Side-chain preferences of a minibinder against a Burkholderiaceae type III secretion protein

The starting design is a 63-residue minibinder of three helices, which lays its third helix across a largely helical surface of a type III secretion protein from Burkholderiaceae. All structures and effects on binding described here are inferred by computation, and none has been measured.

Target sequence: MQPDDDDDVAQLGRAVIDSIMGDRFDEAEALLERLCVARPAARSLLIFPVAIAIRRGRPQDALHLVNGLHEDERPDLKALCLHALGDPLWHSYAVEHQDSPDPDISKAMRGLLGIERQAHGFEPAR

Starting binder sequence: PPEELKKKYEEEQKKFENPEFRKEFIERARKKGLSDEEIEKLLLKGMTSYFFEMVVYEASKNQ

This is the structural model for those sequences.
């Protein structure tokens, strides 16, 4: 079985998530490296290294990973990292973007704000 | 809720483990003009689609 097979990639992604959620960070980093070797595009999945850094108690490392992005890219990740740092700027990001037309961003921002929204309600146009 | 998010993750994972679903996904994305790299990113995102929600939920309850 080749690690580059699409089924193997799906299994690697699952294993990365399971390792992070189980706080097995050396394993998670090794599995993430294998995933990125098999699929270089996976390097753009910054949530994995960000979540690892935050759960290790190193939120500044997480912020460093996202500071290389363009200023308008991934405000959801930036807000998450600032939240982990205890930096009140996270709240300004979250409020600014809570109605983003990108549903991934708006959902994440409302989640950080603790706004109780129905998970399956139809959002406004966009 | 962690159990609901885990269930959604498992359901979505099963879709992306299906080779016919992945083939159709790739074909639609190519018709929209996406590059191979963009398609790989979308496939990877789809296979892990609810993990970010779980991370955000965890962060919110630390308040």
């Amino acid at each position: 079985m080749q690690p580059d097979d699409d089924d193997d990639v799906a299994q690697l992604g699952r294993a990365v998530i399971d390792s992070i959620m189980g706080d097995r960070f050396d394993e998670a980093e090794a599995l993430l490296e294998r995933l990125c070797v098999a699929r270089p595009a996976a390097r753009s999945l910054l949530i994995f290294p960000v979540a690892i850094a935050i759960r290790r108690g190193r939120p500044q490392d997480a912020l460093h990973l996202v500071n290389g992005l363009h200023e308008d890219e991934r405000p959801d990740l930036k807000a998450l990292c600032l939240h982990a740092l205890g930096d009140p700027l996270w709240h300004s990001y979250a409020v600014e973007h809570q109605d983003s037309p990108d549903p991934d961003i708006s959902k994440a921002m409302r989640g950080l704000l603790g706004i109780e929204r129905q998970a399956h309600g139809f959002e406004p146009a966009r | 809720p962690p159990e609901e998010l885990k269930k959604k993750y498992e359901e979505e994972q099963k879709k992306f483990e299906n080779p016919e679903f992945r083939k159709e996904f790739i074909e639609r994305a190519r018709k929209k003009g996406l590059s191979d790299e963009e398609i790989e990113k979308l496939l990877l995102k789809g296979m892990t689609s609810y993990f970010f929600e779980m991370v955000v939920y965890e962060a919110s309850k630390n308040q």

Along that third helix, the binder's L44 rests against target A41, A42 and L45, while its F51 sits among target I17, I20, M21, I47, F48 and A51. Binder F52, V55 and V56 continue this nonpolar stripe. Around it, binder E40, K45, E53 and E58 form salt bridges with target R39, D104, K107 and R55, respectively. The first two helices meet the target near its N-terminus. Each round applies one or more swaps to the binder and compares the result with the best design so far.

Round 1 makes the swaps E24K, in the second helix, and L42E, in the third. Neither original residue has a lasting contact with the target. The pair is predicted to be tolerated, with no clear gain, and is not kept. The new side chains also stay clear of the target, which probably explains why their charges matter so little.

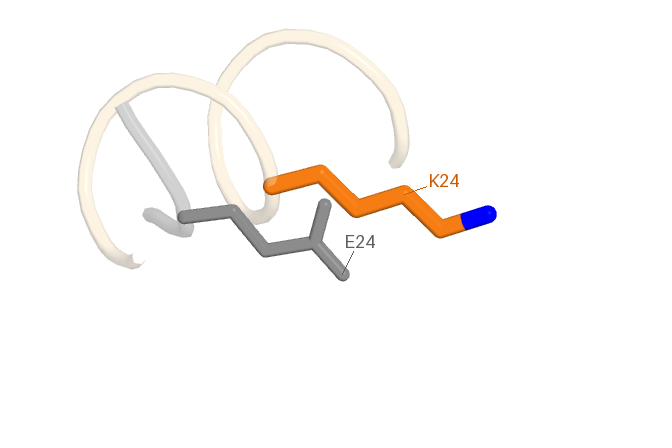
The E24K swap, with no target residue near enough to draw; close-ups show the old side chain in gray, the new in orange and target residues in blue. Dashes in these pictures mark polar contacts in a single prediction; the text counts only contacts that most of the models share.

Round 2 reverses a charge in the first helix with E17K, where the glutamate only grazes target D7, A10 and R14. By the model, binding is about as likely as before, and the starting design stays. The lysine lies near the like-charged target R14, and binder R22 loses its salt bridge to target D7, so the contacts alone do not explain the lack of a penalty.

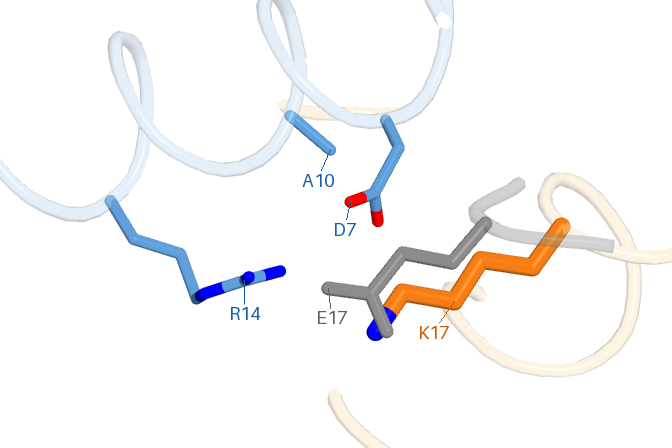
The E17K swap beside target D7, A10 and R14.

Round 3 combines Q13F, L44P and E53D. Binder Q13 lies against target R14, L44 against target A41, A42 and L45, and E53 pairs with target K107. The combination is predicted to be damaging and is dropped. The phenylalanine meets target A10, G13 and R14, and the aspartate keeps the salt bridge, but the proline loses target A41. Proline lacks the backbone hydrogen that a helix uses for bonding, making it a plausible, though unisolated, cause.

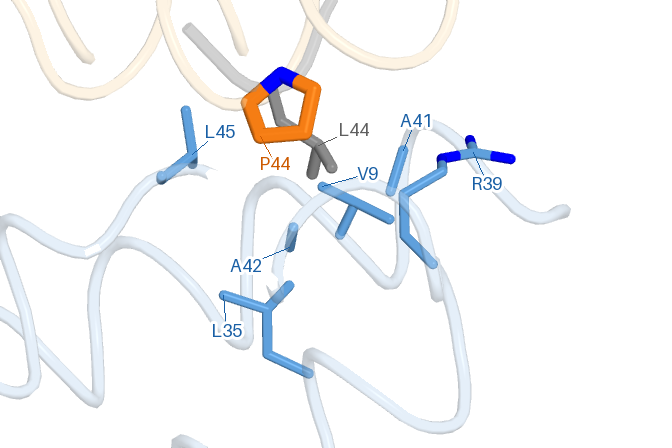
The L44P swap among target V9, L35, R39, A41, A42 and L45.

In round 4, K45H replaces the lysine that pairs with target D104. The swap is predicted to be tolerated but is not carried forward. Histidine only brushes D104, while binder S60 comes to touch target L112. This salt bridge seems to contribute little, as is common for charge pairs that compete with water.

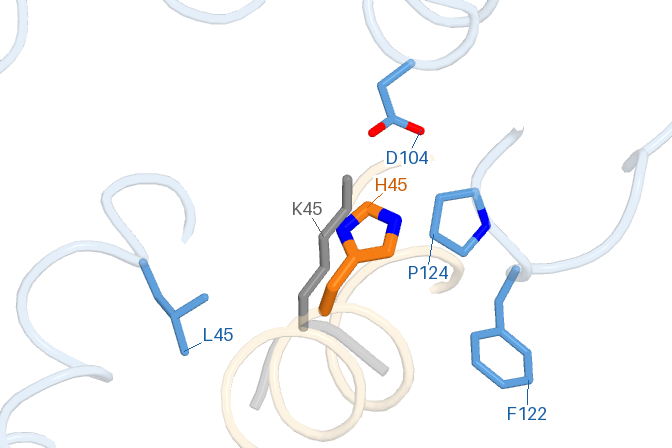
The K45H swap with target L45, D104, F122 and P124.

Round 5 makes Q13M alone, changing the first-helix glutamine that leans on target R14. The swap is predicted to be advantageous, and this variant becomes the best design so far. Methionine keeps the contact with R14 and adds target A10, and binder S60 again reaches target L112. A flexible nonpolar chain probably suits the alanine's methyl group and the arginine's hydrocarbon stem better than an amide does.

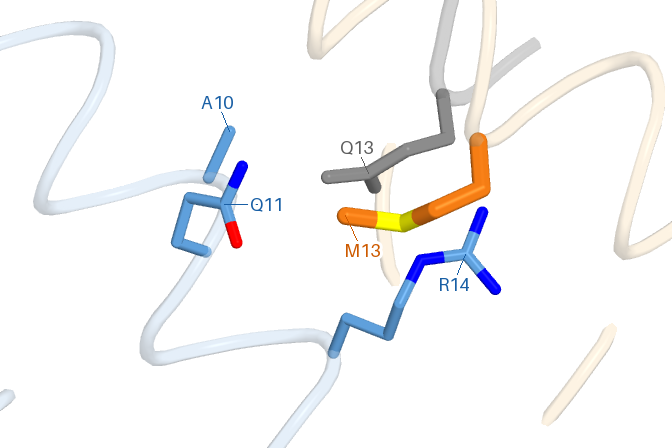
The Q13M swap next to target A10, Q11 and R14.

Round 6 brings together R22Q, L44E and S60F. Binder R22 touches target D6 and forms a salt bridge with target D7, L44 covers target A41, A42 and L45, and S60 meets target L112. The variant is far less likely to bind, by the model, and is discarded. It cannot be placed reliably on the target, so its contacts are unknown. Losing a charge pair while pushing a carboxylate onto a nonpolar patch could account for the result.

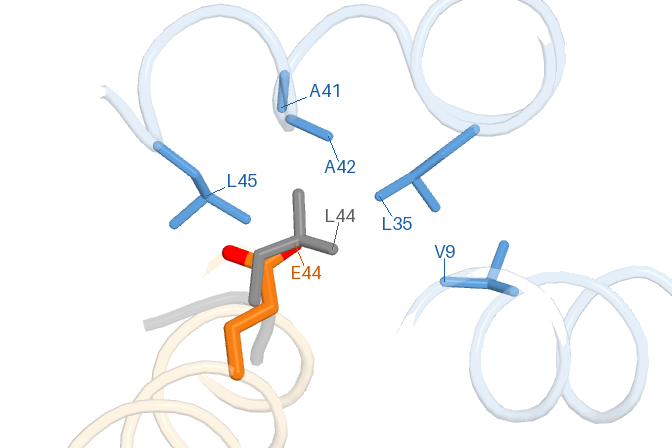
The L44E swap with target V9, L35, A41, A42 and L45.

Round 7 pairs E17P with V56A. In the best design so far, binder E17 forms a salt bridge with target R14, and V56 fits against target A108, G111 and L112. Together the swaps are predicted to be severely damaging, and neither is kept. Proline makes only glancing contact with target D7 and A10, and alanine no longer reaches target A108. A disturbed first helix and a thinner nonpolar stripe may both contribute.

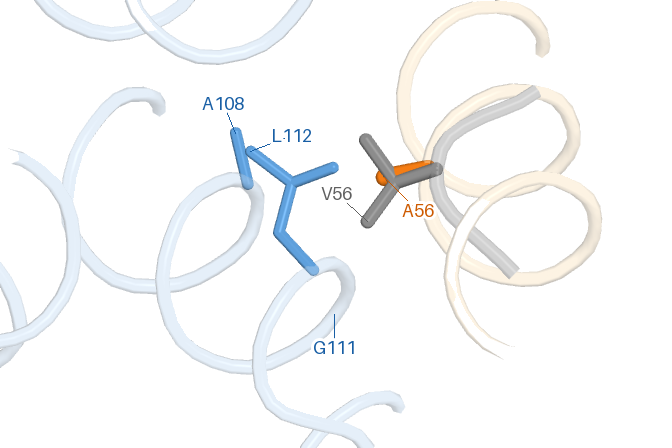
The V56A swap facing target A108, G111 and L112.

Round 8 makes E17L and S60Q, replacing that same partner of target R14 and the serine beside target L112. By the model, this variant is more likely to bind, and both swaps join Q13M in the best design so far. Leucine settles against target A10 and Q11, while glutamine spans target L112 and G114. The added surface contact seems to outweigh the lost salt bridge, although the share of each swap is unknown.

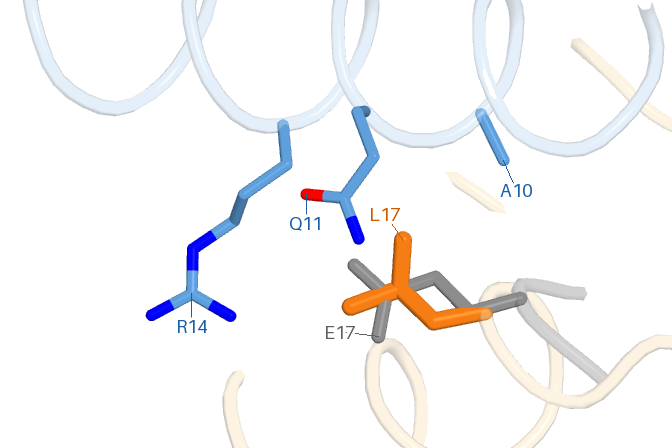
The E17L swap alongside target A10, Q11 and R14.

Round 9 introduces Y9F, L17M and E40L. Binder Y9 touches target I17, L17 touches target A10 and Q11, and E40 lies by target A41 while pairing with target R39. The set is predicted to be advantageous, and all three swaps are carried forward. Phenylalanine adds target M21, methionine adds target R14, and leucine nestles among target M1, V9, R39 and A41. The binder also shifts, so that its R22 gains a salt bridge to target D6 and its R30 a hydrogen bond to the backbone of target M1. Broader nonpolar contact and a more engaged second helix are likely reasons, but no single swap can be credited.

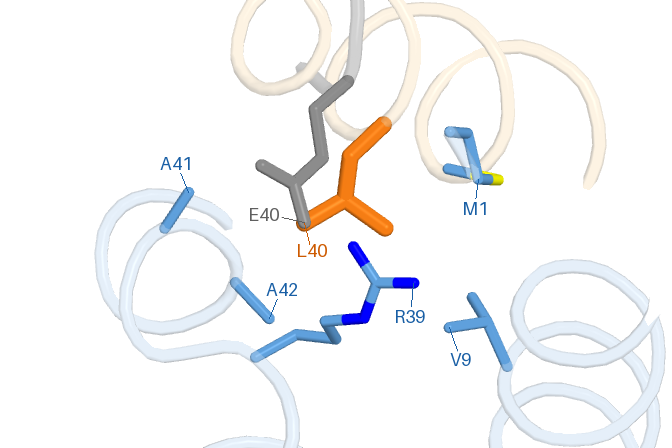
The E40L swap among target M1, V9, R39, A41 and A42.

In round 10, M54I alters a third-helix residue that only skims target M21. The predicted effect is neutral, and methionine stays. Isoleucine makes the same faint contact, suggesting that the position is too peripheral for this change of shape to matter.

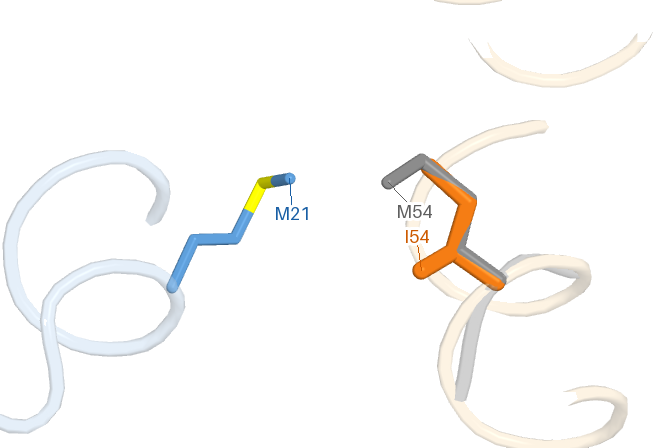
The M54I swap near target M21.

Round 11 makes F51W, enlarging the ring surrounded by target I17, I20, M21, I47, F48 and A51. Tryptophan is predicted to be tolerated, without displacing the best design so far. It touches the same target residues, while small adjustments elsewhere include losing the salt bridge between binder E58 and target R55. The pocket apparently accepts either aromatic ring but offers no reward for the larger.

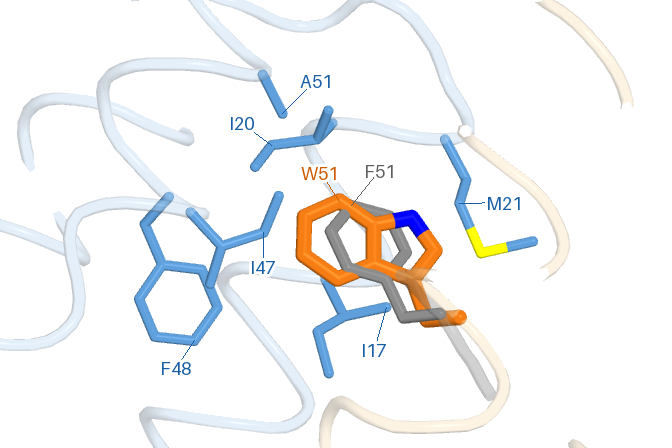
The F51W swap surrounded by target I17, I20, M21, I47, F48 and A51.

Round 12 combines M17W, K41T and M47V. Binder M17 lies along target A10, Q11 and R14, K41 grazes target A41 and S44, and M47 covers target A10 and G13. Binding becomes much less likely, by the model, and the swaps are set aside. Tryptophan meets target A10, G13 and R14, threonine has no lasting contact, and valine merely brushes target I17. Valine may be too short to reach the small residues that methionine covered, and the bulky tryptophan may disturb the fit on that same surface.

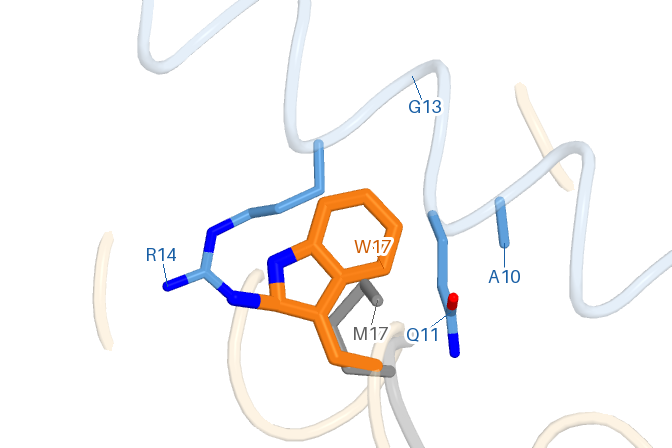
The M17W swap against target A10, Q11, G13 and R14.

Round 13 makes R22A, L44Y and V56F. Binder R22 now pairs with target D6 and D7, L44 contacts target V9, A42 and L45, and V56 contacts target G111 and L112. These swaps are predicted to be strongly damaging and are not retained. No dependable bound arrangement emerges. The explanation is therefore tentative: alanine cannot form the salt bridges, and two large rings may crowd sites that fit smaller side chains.

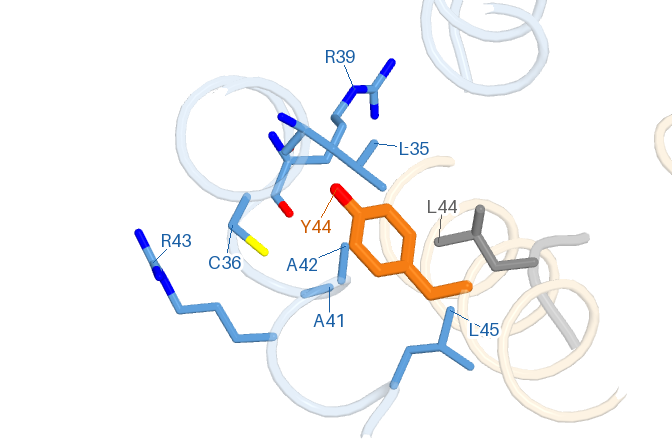
The L44Y swap, laid onto the earlier design's pose, with target L35, C36, R39, A41, A42, R43 and L45.

Round 14 makes M13R, at the methionine resting on target R14. The model finds binding about equally likely, so methionine remains. Arginine still lies against R14 despite their shared charge. Its long stem may stand in for methionine, which suggests that reach and flexibility matter here at least as much as being nonpolar.

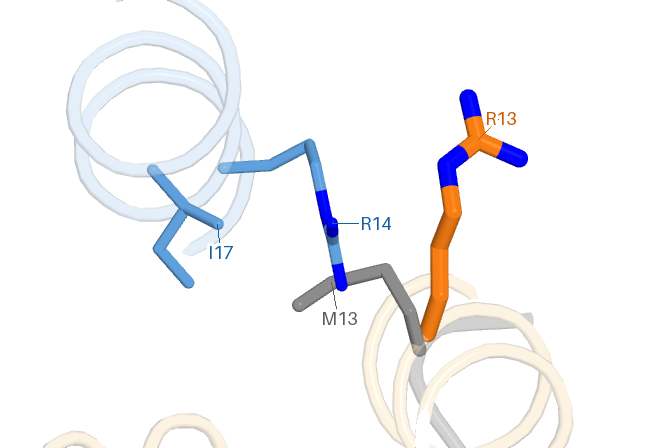
The M13R swap beside target R14 and I17.

Round 15 joins R30M, L44F and K45R. Binder R30 hydrogen-bonds to the backbone of target M1, L44 sits on target V9, A42 and L45, and K45 pairs with target D104. The variant is less likely to bind, by the model, and is dropped. Methionine loses the hydrogen bond, arginine preserves the salt bridge, and phenylalanine meets target V9, G13, L45 and F48 as the binder moves. The larger ring may force this movement, though the lost hydrogen bond could also matter.

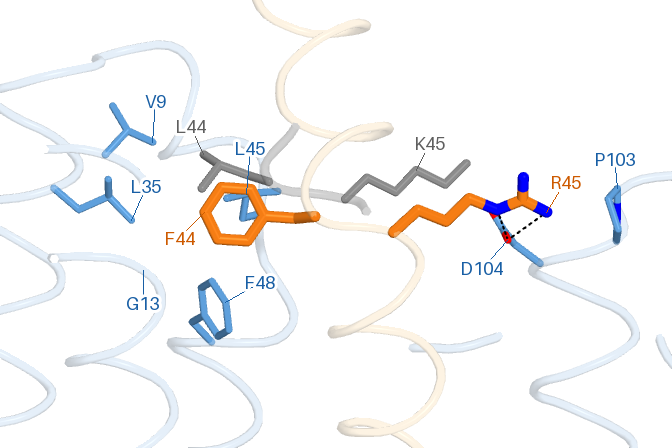
The L44F and K45R swaps with target V9, G13, L35, L45, F48, P103 and D104.

Round 16 removes three charges through R22Y, R30M and E53Q. The original residues engage target D6 and D7, the backbone of target M1, and target K107, respectively. The change is predicted to be highly damaging, leaving the best design so far in place. The model gives no trustworthy placement for this variant. Since the nonpolar stripe is unedited, the polar links probably matter collectively, although the bulk of tyrosine may play a part.

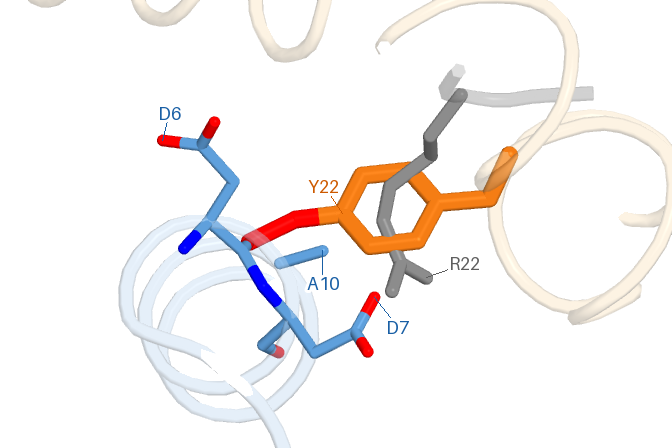
The R22Y swap near target D6, D7 and A10.

Round 17 makes M17E, T48I and Q60R. Binder M17 touches target A10, Q11 and R14, T48 touches target I47 and F48, and Q60 touches target L112 and G114. By the model, this design is far less likely to bind, and it is not kept. Glutamate loses steady contact with the target, isoleucine trades target I47 for L45, and arginine retains only target G114. Binder R22 also loses its salt bridge to target D6. Earlier designs accommodate glutamate at position 17, so the size of the loss may reflect several disturbances acting together.

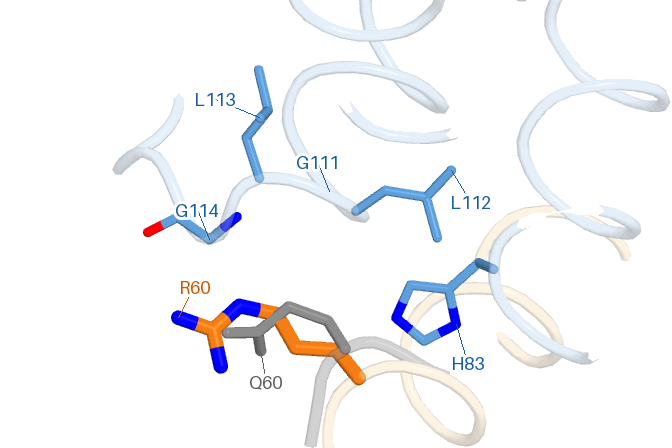
The Q60R swap with target H83, G111, L112, L113 and G114.

The best design overall is that of round 9, which differs from the start by Y9F, Q13M, E17M, E40L and S60Q. By the model, it is far more likely to bind than the starting design, and its interface is predicted with confidence.

Final binder sequence: PPEELKKKFEEEMKKFMNPEFRKEFIERARKKGLSDEEILKLLLKGMTSYFFEMVVYEAQKNQ

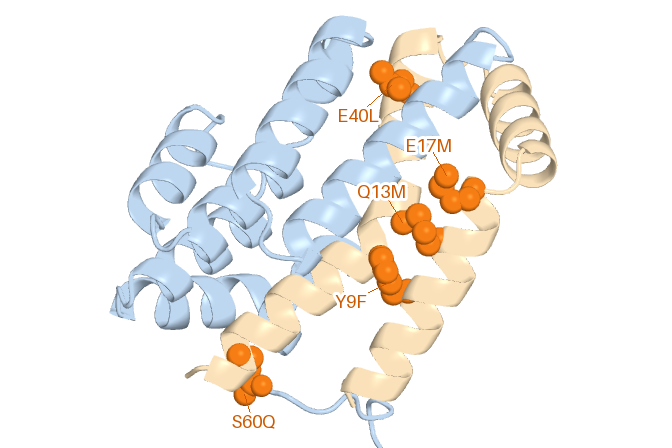
The whole final complex, with the target in pale blue, the binder in pale orange and the side chains that differ from the start as orange spheres.

Against this target, the predictions favor an unbroken helix presenting a nonpolar stripe, formed here by binder L40, L44, M47, F51, F52, V55 and V56 around T48. Position 51 suits an aromatic ring, either phenylalanine or tryptophan. Leucine at 44, methionine at 47 and valine at 56 are the safest choices, since every variant replacing them fares worse, though always in company with other swaps. On the binder's first helix, the predictions favor phenylalanine at 9 and long, flexible side chains such as methionine at 13 and 17, covering the target from A10 to R14.

Around this core, the predictions favor binder R22 facing target D6 and D7, binder R30 within reach of the target's N-terminal backbone, and glutamine at binder position 60. The binder's salt bridge from K45 appears dispensable, and its positions 24, 42 and 54 accept the changes tried. The designs they disfavor put proline into a contacting helix, place charge or an aromatic ring at 44, shorten 47, resize 56, or strip away several polar links at once.